# Fitting a nanobody to a NIPSNAP domain

The nanobody covers a patch of helices, strands and loops on its target, a NIPSNAP domain-containing protein. This surface mixes small nonpolar residues with aromatic rings and acidic side chains.

Target: MTSQLRIYTMKPGAMEPFVALWREHVVPARAVYGFGVTGSWTTPDGAEFVWVVEFDGDLAAFEAADKAYYDSPERAALPTSPAEYIASMDLRMLAPVA

Starting nanobody: QVQLVESGGALVQPGGSLRLSCAASGFTLSTFAVRWYRQAPGKEREWVAGMVMKINLTSYEDSVKGRFTISRDDARNTVYLQMNSLKPEDTAVYYCNVLRKREYWGQGTQVTVSS

All structures and binding changes here are computed predictions, not experimental observations. Numbering is sequential along each chain, without an antibody scheme. Each candidate makes one substitution in the working design, the best nanobody so far, and only improvements are carried forward.

## Candidate 1

Problem: Is isoleucine in place of Val52, in CDR2, worth pursuing?

Solution: No, predicted binding is far worse. Both residues rest against the target's Tyr33 and Phe55, but binder Leu57 loses contact with target Ala61. The extra carbon may shift the loop.

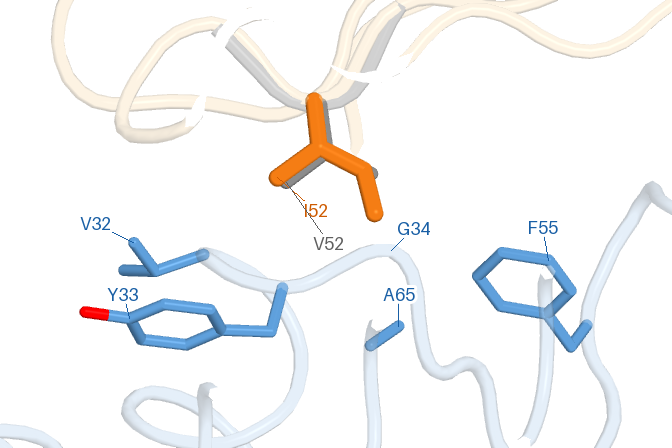
Isoleucine (orange) in place of Val52 (gray), with target residues including Tyr33 and Phe55 in blue. In every panel, a dashed line is a polar contact in that particular model; the text follows the consensus of the predictions, so the two can differ.

## Candidate 2

Problem: Does the nanobody bind better with phenylalanine in place of Leu57, in CDR2?

Solution: No, it is predicted to bind much worse. Leucine touches target Ala61 and Ala65, while phenylalanine keeps only Ala61. A rigid ring may fit this helix poorly.

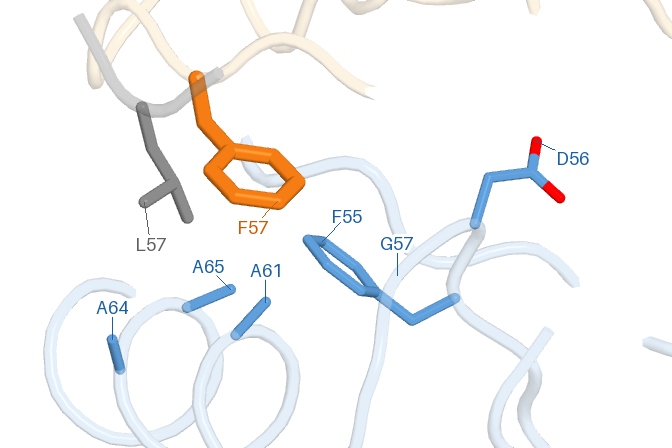
Phenylalanine in place of Leu57, with target Ala61 and Ala65.

## Candidate 3

Problem: What is the expected outcome of glutamate in place of Arg35, in CDR1?

Solution: Probably greatly diminished binding. Arginine forms a salt bridge with target Asp56. The variant cannot be placed reliably, plausibly because two negative charges would now face each other.

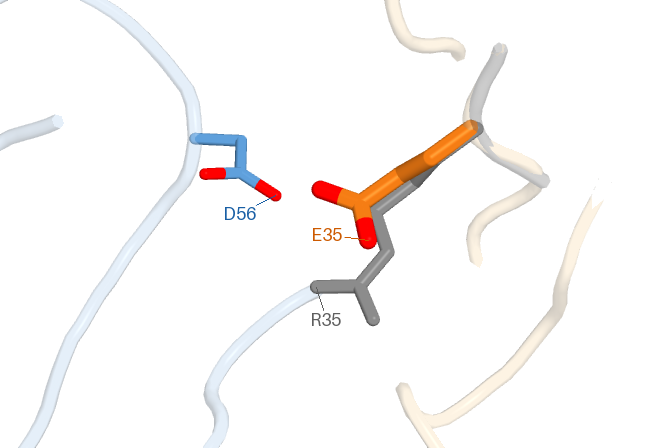
Glutamate in place of Arg35, overlaid on the working design's pose, with target Asp56.

## Candidate 4

Problem: Would asparagine in place of Ala33, in CDR1, improve the working design?

Solution: No, a large setback is predicted. Alanine only grazes target Ala31, Val32 and Gly34, whereas asparagine presses against Gly34. There may be little room for a larger, polar group.

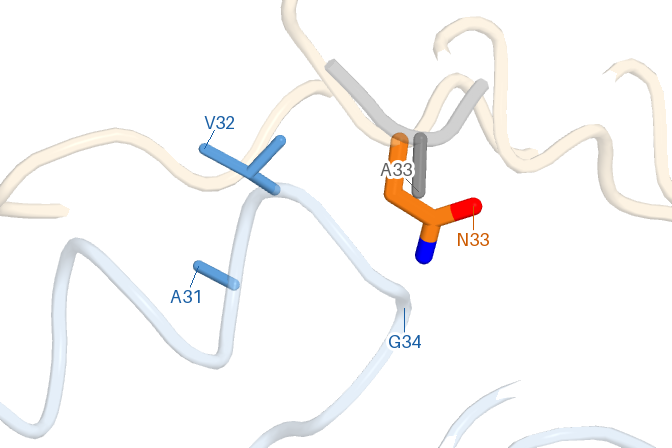
Asparagine in place of Ala33, with target Ala31, Val32 and Gly34.

## Candidate 5

Problem: Is serine in place of Val52 worth pursuing?

Solution: No, modelled binding is far weaker, and the variant's placement is uncertain. Serine is probably too small and polar to replace valine against target Tyr33 and Phe55.

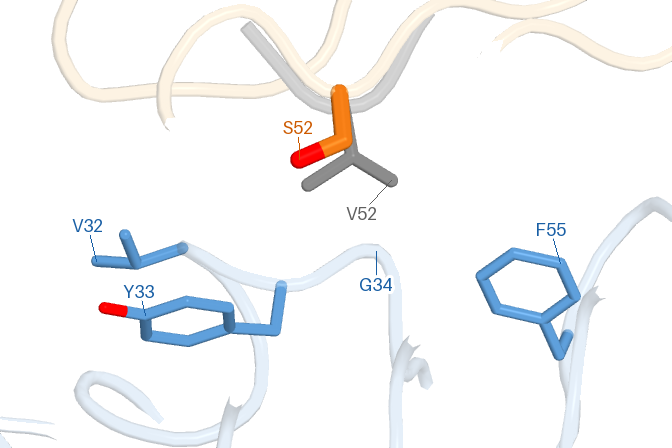
Serine in place of Val52, overlaid on the working design's pose, with target Tyr33 and Phe55.

## Candidate 6

Problem: Does the nanobody bind better with arginine in place of Lys101, in CDR3?

Solution: No, predicted binding is about the same, so lysine stays. Arginine preserves the contact with target Pro28 and adds a hydrogen bond to the target's Glu24 backbone, without evident benefit.

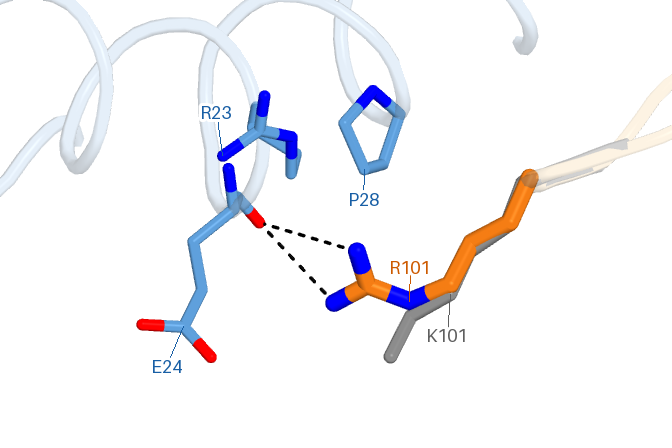
Arginine in place of Lys101, with target Glu24 and Pro28.

## Candidate 7

Problem: What is the expected outcome of asparagine in place of Val52?

Solution: Probably much weaker binding. No dependable arrangement of the complex emerges. The rings of target Tyr33 and Phe55 likely suit valine's hydrocarbon better than a polar amide.

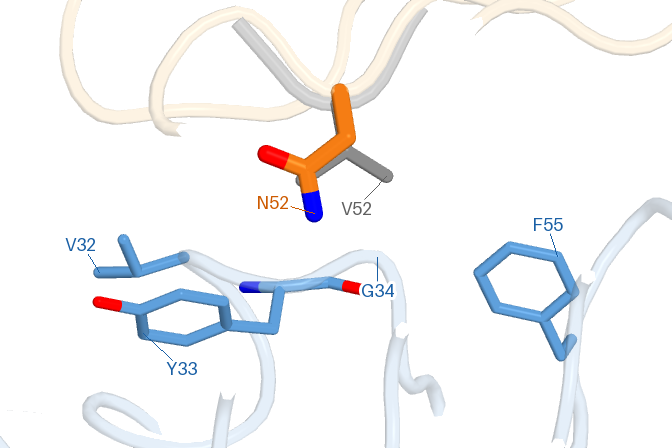
Asparagine in place of Val52, overlaid on the working design's pose, with target Tyr33 and Phe55.

## Candidate 8

Problem: Would arginine in place of Leu57 improve the working design?

Solution: No, it is a predicted setback. The nanobody sits differently, with arginine away from target Ala61 and Ala65. It instead touches target His25 and Leu78 and hydrogen-bonds to His25 and the Glu74 backbone. The original nonpolar patch may not accommodate a charge.

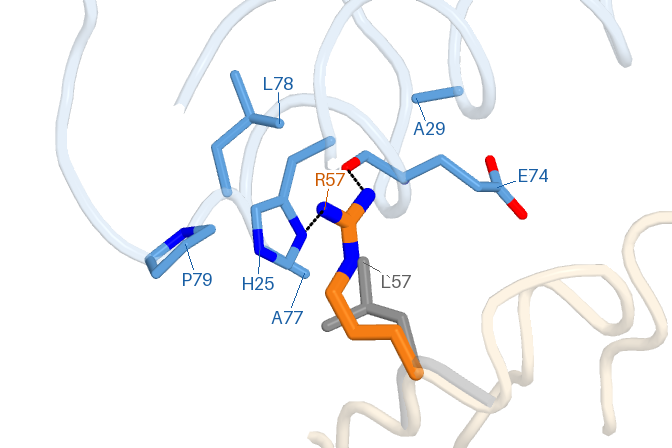
Arginine in place of Leu57, with the old binder overlaid on the new pose, beside target His25, Glu74 and Leu78.

## Candidate 9

Problem: Is tyrosine in place of Leu57 worth pursuing?

Solution: No, computed binding falls sharply. Tyrosine keeps target Ala61 and trades Ala65 for Phe55 and Gly57. Binder Val52 gains target Gly34, binder Ile55 moves from target Ala68 to Tyr33 and Ala65, and binder Tyr37 loses its hydrogen bond to target Asp56. Accommodating the ring seems to disturb the wider interface.

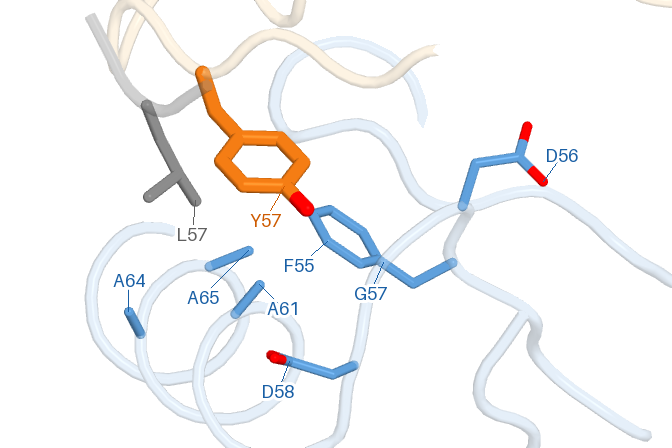
Tyrosine in place of Leu57, with target Phe55, Gly57 and Ala61.

## Candidate 10

Problem: Does the nanobody bind better with isoleucine in place of Leu57?

Solution: No, it is expected to bind far worse. Contact moves from target Ala61 and Ala65 to Ala64. The two side chains are nonpolar isomers, so their branching probably matters.

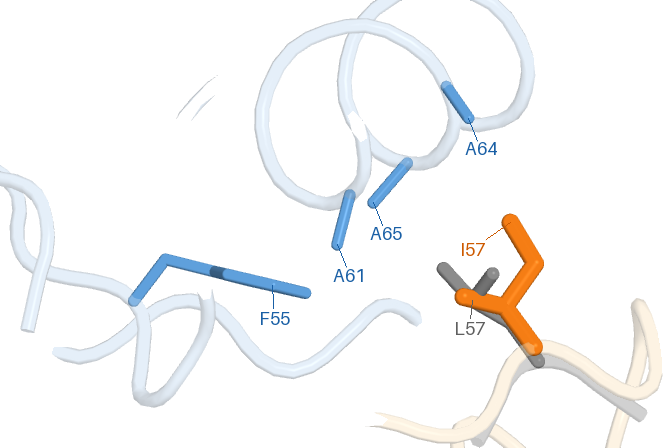
Isoleucine in place of Leu57, with target Ala61, Ala64 and Ala65.

## Candidate 11

Problem: What is the expected outcome of leucine in place of Ile55, in CDR2?

Solution: Probably a large loss of binding. Leucine retains target Ala68 and adds Tyr33 and Ala65, while binder Leu57 loses Ala65. These contacts alone do not explain the drop.

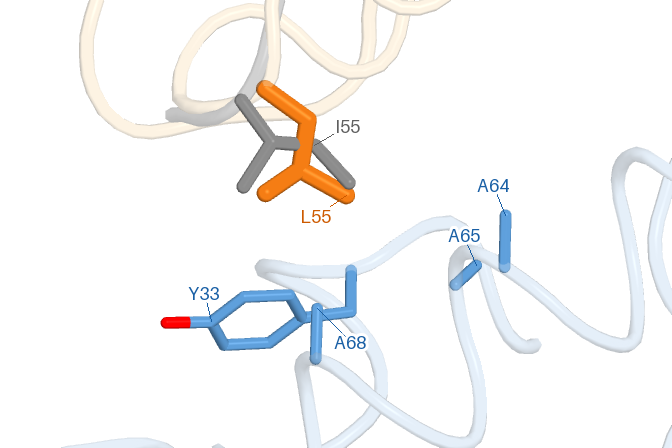
Leucine in place of Ile55, with target Tyr33, Ala65 and Ala68.

## Candidate 12

Problem: Would tyrosine in place of Arg35 improve the working design?

Solution: No, the prediction is a setback. Tyrosine still touches target Asp56 and hydrogen-bonds to the target's Gly34 backbone, but the salt bridge is gone. Binder Arg100 gains salt bridges to target Glu54 and Asp56, apparently without fully compensating.

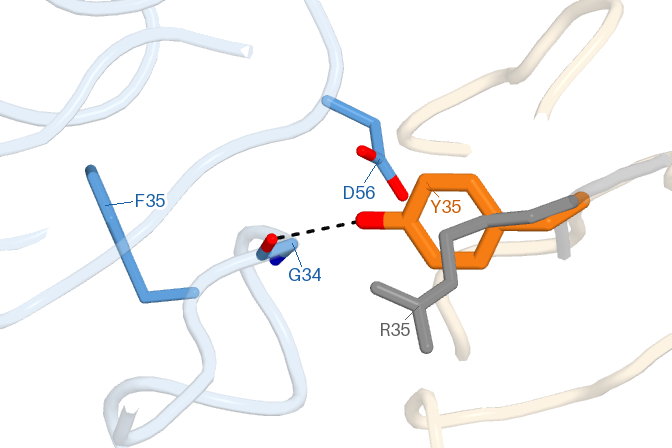
Tyrosine in place of Arg35, with target Gly34 and Asp56.

## Candidate 13

Problem: Is threonine in place of Ser59, in CDR2, worth pursuing?

Solution: Yes, predicted binding is better, and Thr59 joins the working design. Serine hardly reaches the target, whereas threonine nestles against target Phe55 and Gly57 and hydrogen-bonds to the Asp56 backbone. Its added methyl may fill a gap and orient the hydroxyl. The gain comes even though binder Leu57 loses target Ala65.

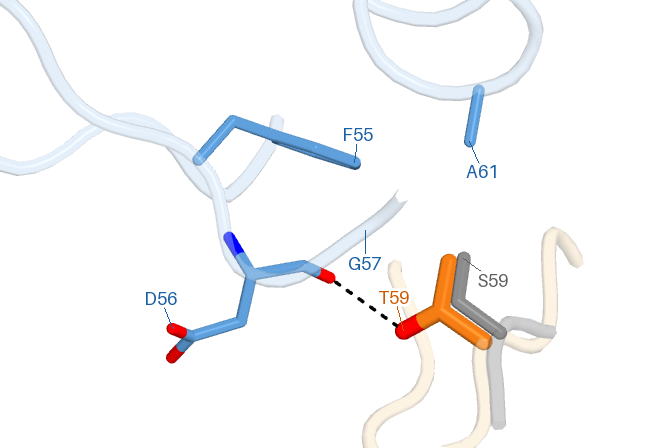
Threonine in place of Ser59, with target Phe55, Asp56 and Gly57.

## Candidate 14

Problem: Does the nanobody bind better with aspartate in place of Leu99, in CDR3?

Solution: No, modelled binding is far worse. Leucine lies against target Ala31, while the variant has no trustworthy placement. Repulsion from nearby target Glu54 is a plausible cause.

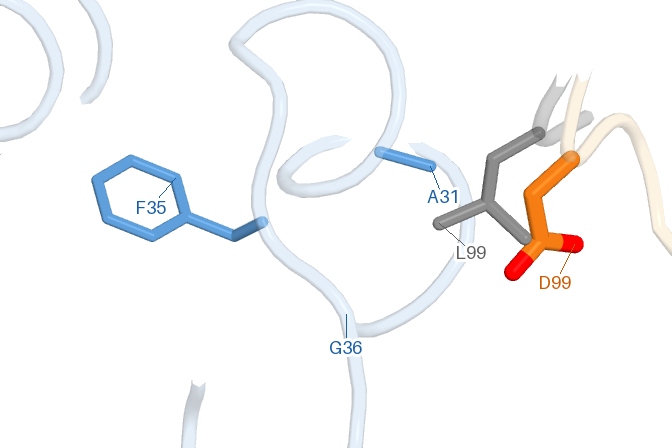
Aspartate in place of Leu99, overlaid on the working design's pose, with target Ala31, Phe35 and Gly36.

## Candidate 15

Problem: With Thr59 present, what is the expected outcome of isoleucine in place of Val52?

Solution: Probably diminished binding. Isoleucine keeps target Tyr33 and Phe55 and adds Gly34, and binder Lys101 gains a salt bridge to target Glu24. These gains do not explain the decline, though isoleucine may again be too bulky.

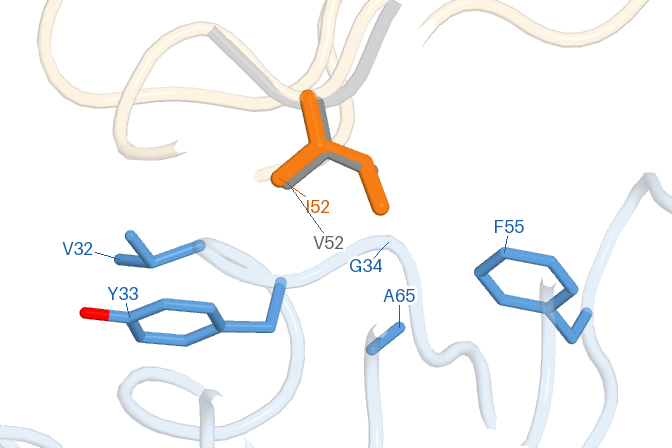
Isoleucine in place of Val52, with target Tyr33, Gly34 and Phe55.

## Candidate 16

Problem: Would tyrosine in place of Lys54, in CDR2, improve the working design?

Solution: No, a major setback is predicted. Lysine lies along target Val32 and Tyr33 and forms a salt bridge with target Glu74. How the variant sits is unclear, but losing that charge pair probably hurts.

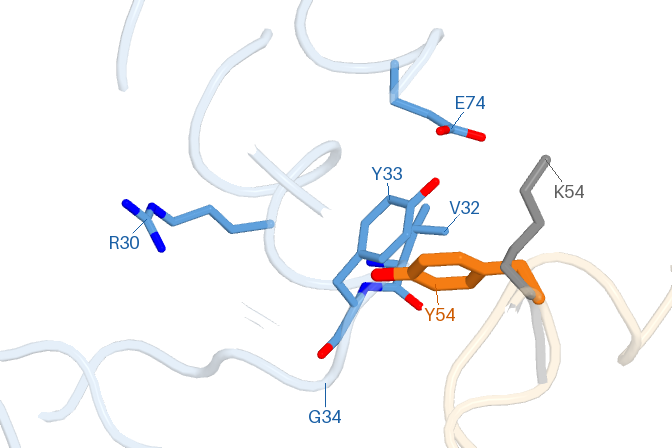
Tyrosine in place of Lys54, overlaid on the working design's pose, with target Val32, Tyr33 and Glu74.

## Candidate 17

Problem: Is arginine in place of Leu99 worth pursuing?

Solution: Yes, it is predicted to bind better, and Arg99 is kept. Arginine retains target Ala31, adds Gly36, hydrogen-bonds to the Phe35 backbone and forms a salt bridge with Glu54. Binder Lys101 also pairs with target Glu24. The contrast with aspartate suggests that this spot suits a long, positive side chain.

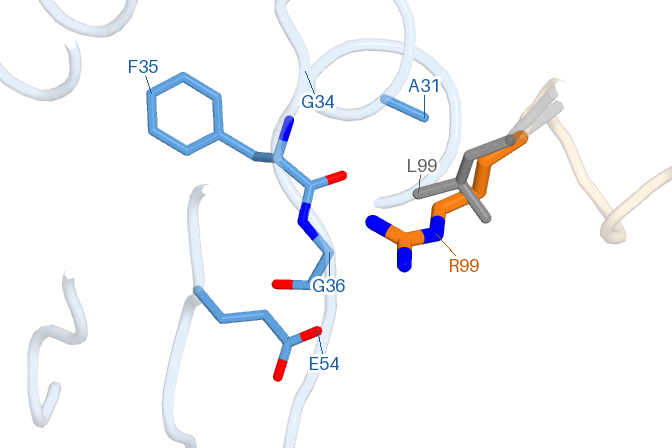
Arginine in place of Leu99, with target Ala31, Phe35, Gly36 and Glu54.

## What this target wants

The best design overall carries threonine in place of Ser59 and arginine in place of Leu99, and is predicted to bind better than the starting nanobody.

Final nanobody: QVQLVESGGALVQPGGSLRLSCAASGFTLSTFAVRWYRQAPGKEREWVAGMVMKINLTTYEDSVKGRFTISRDDARNTVYLQMNSLKPEDTAVYYCNVRRKREYWGQGTQVTVSS

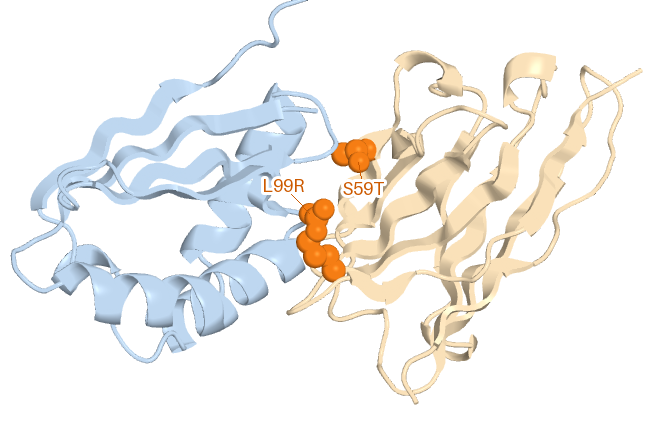
The final complex, with the target pale blue, the binder pale orange and the substituted side chains Thr59 and Arg99 as orange spheres.

The predictions favor positive side chains facing the target's acids. Binder Arg35, Lys54, Arg99 and Lys101 pair with target Asp56, Glu74, Glu54 and Glu24, respectively, and arginine does about as well as lysine at binder position 101.

They also favor closely fitted nonpolar residues in CDR2: Val52 against target Tyr33 and Phe55, Ile55 against target Ala68, and Leu57 against target Ala61. Binder Thr59 supplies both packing and a backbone hydrogen bond. Framework Tyr37 and Trp47 contact target Asp56, though no candidate tests them.

In the binder, the predictions argue against acids at 35 or 99, tyrosine at 35 or 54, asparagine at 33, polar residues at 52, and aromatic rings or arginine at 57. Even conservative nonpolar swaps at 52, 55 and 57 fare worse, so exact shape appears to matter more there than extra contacts.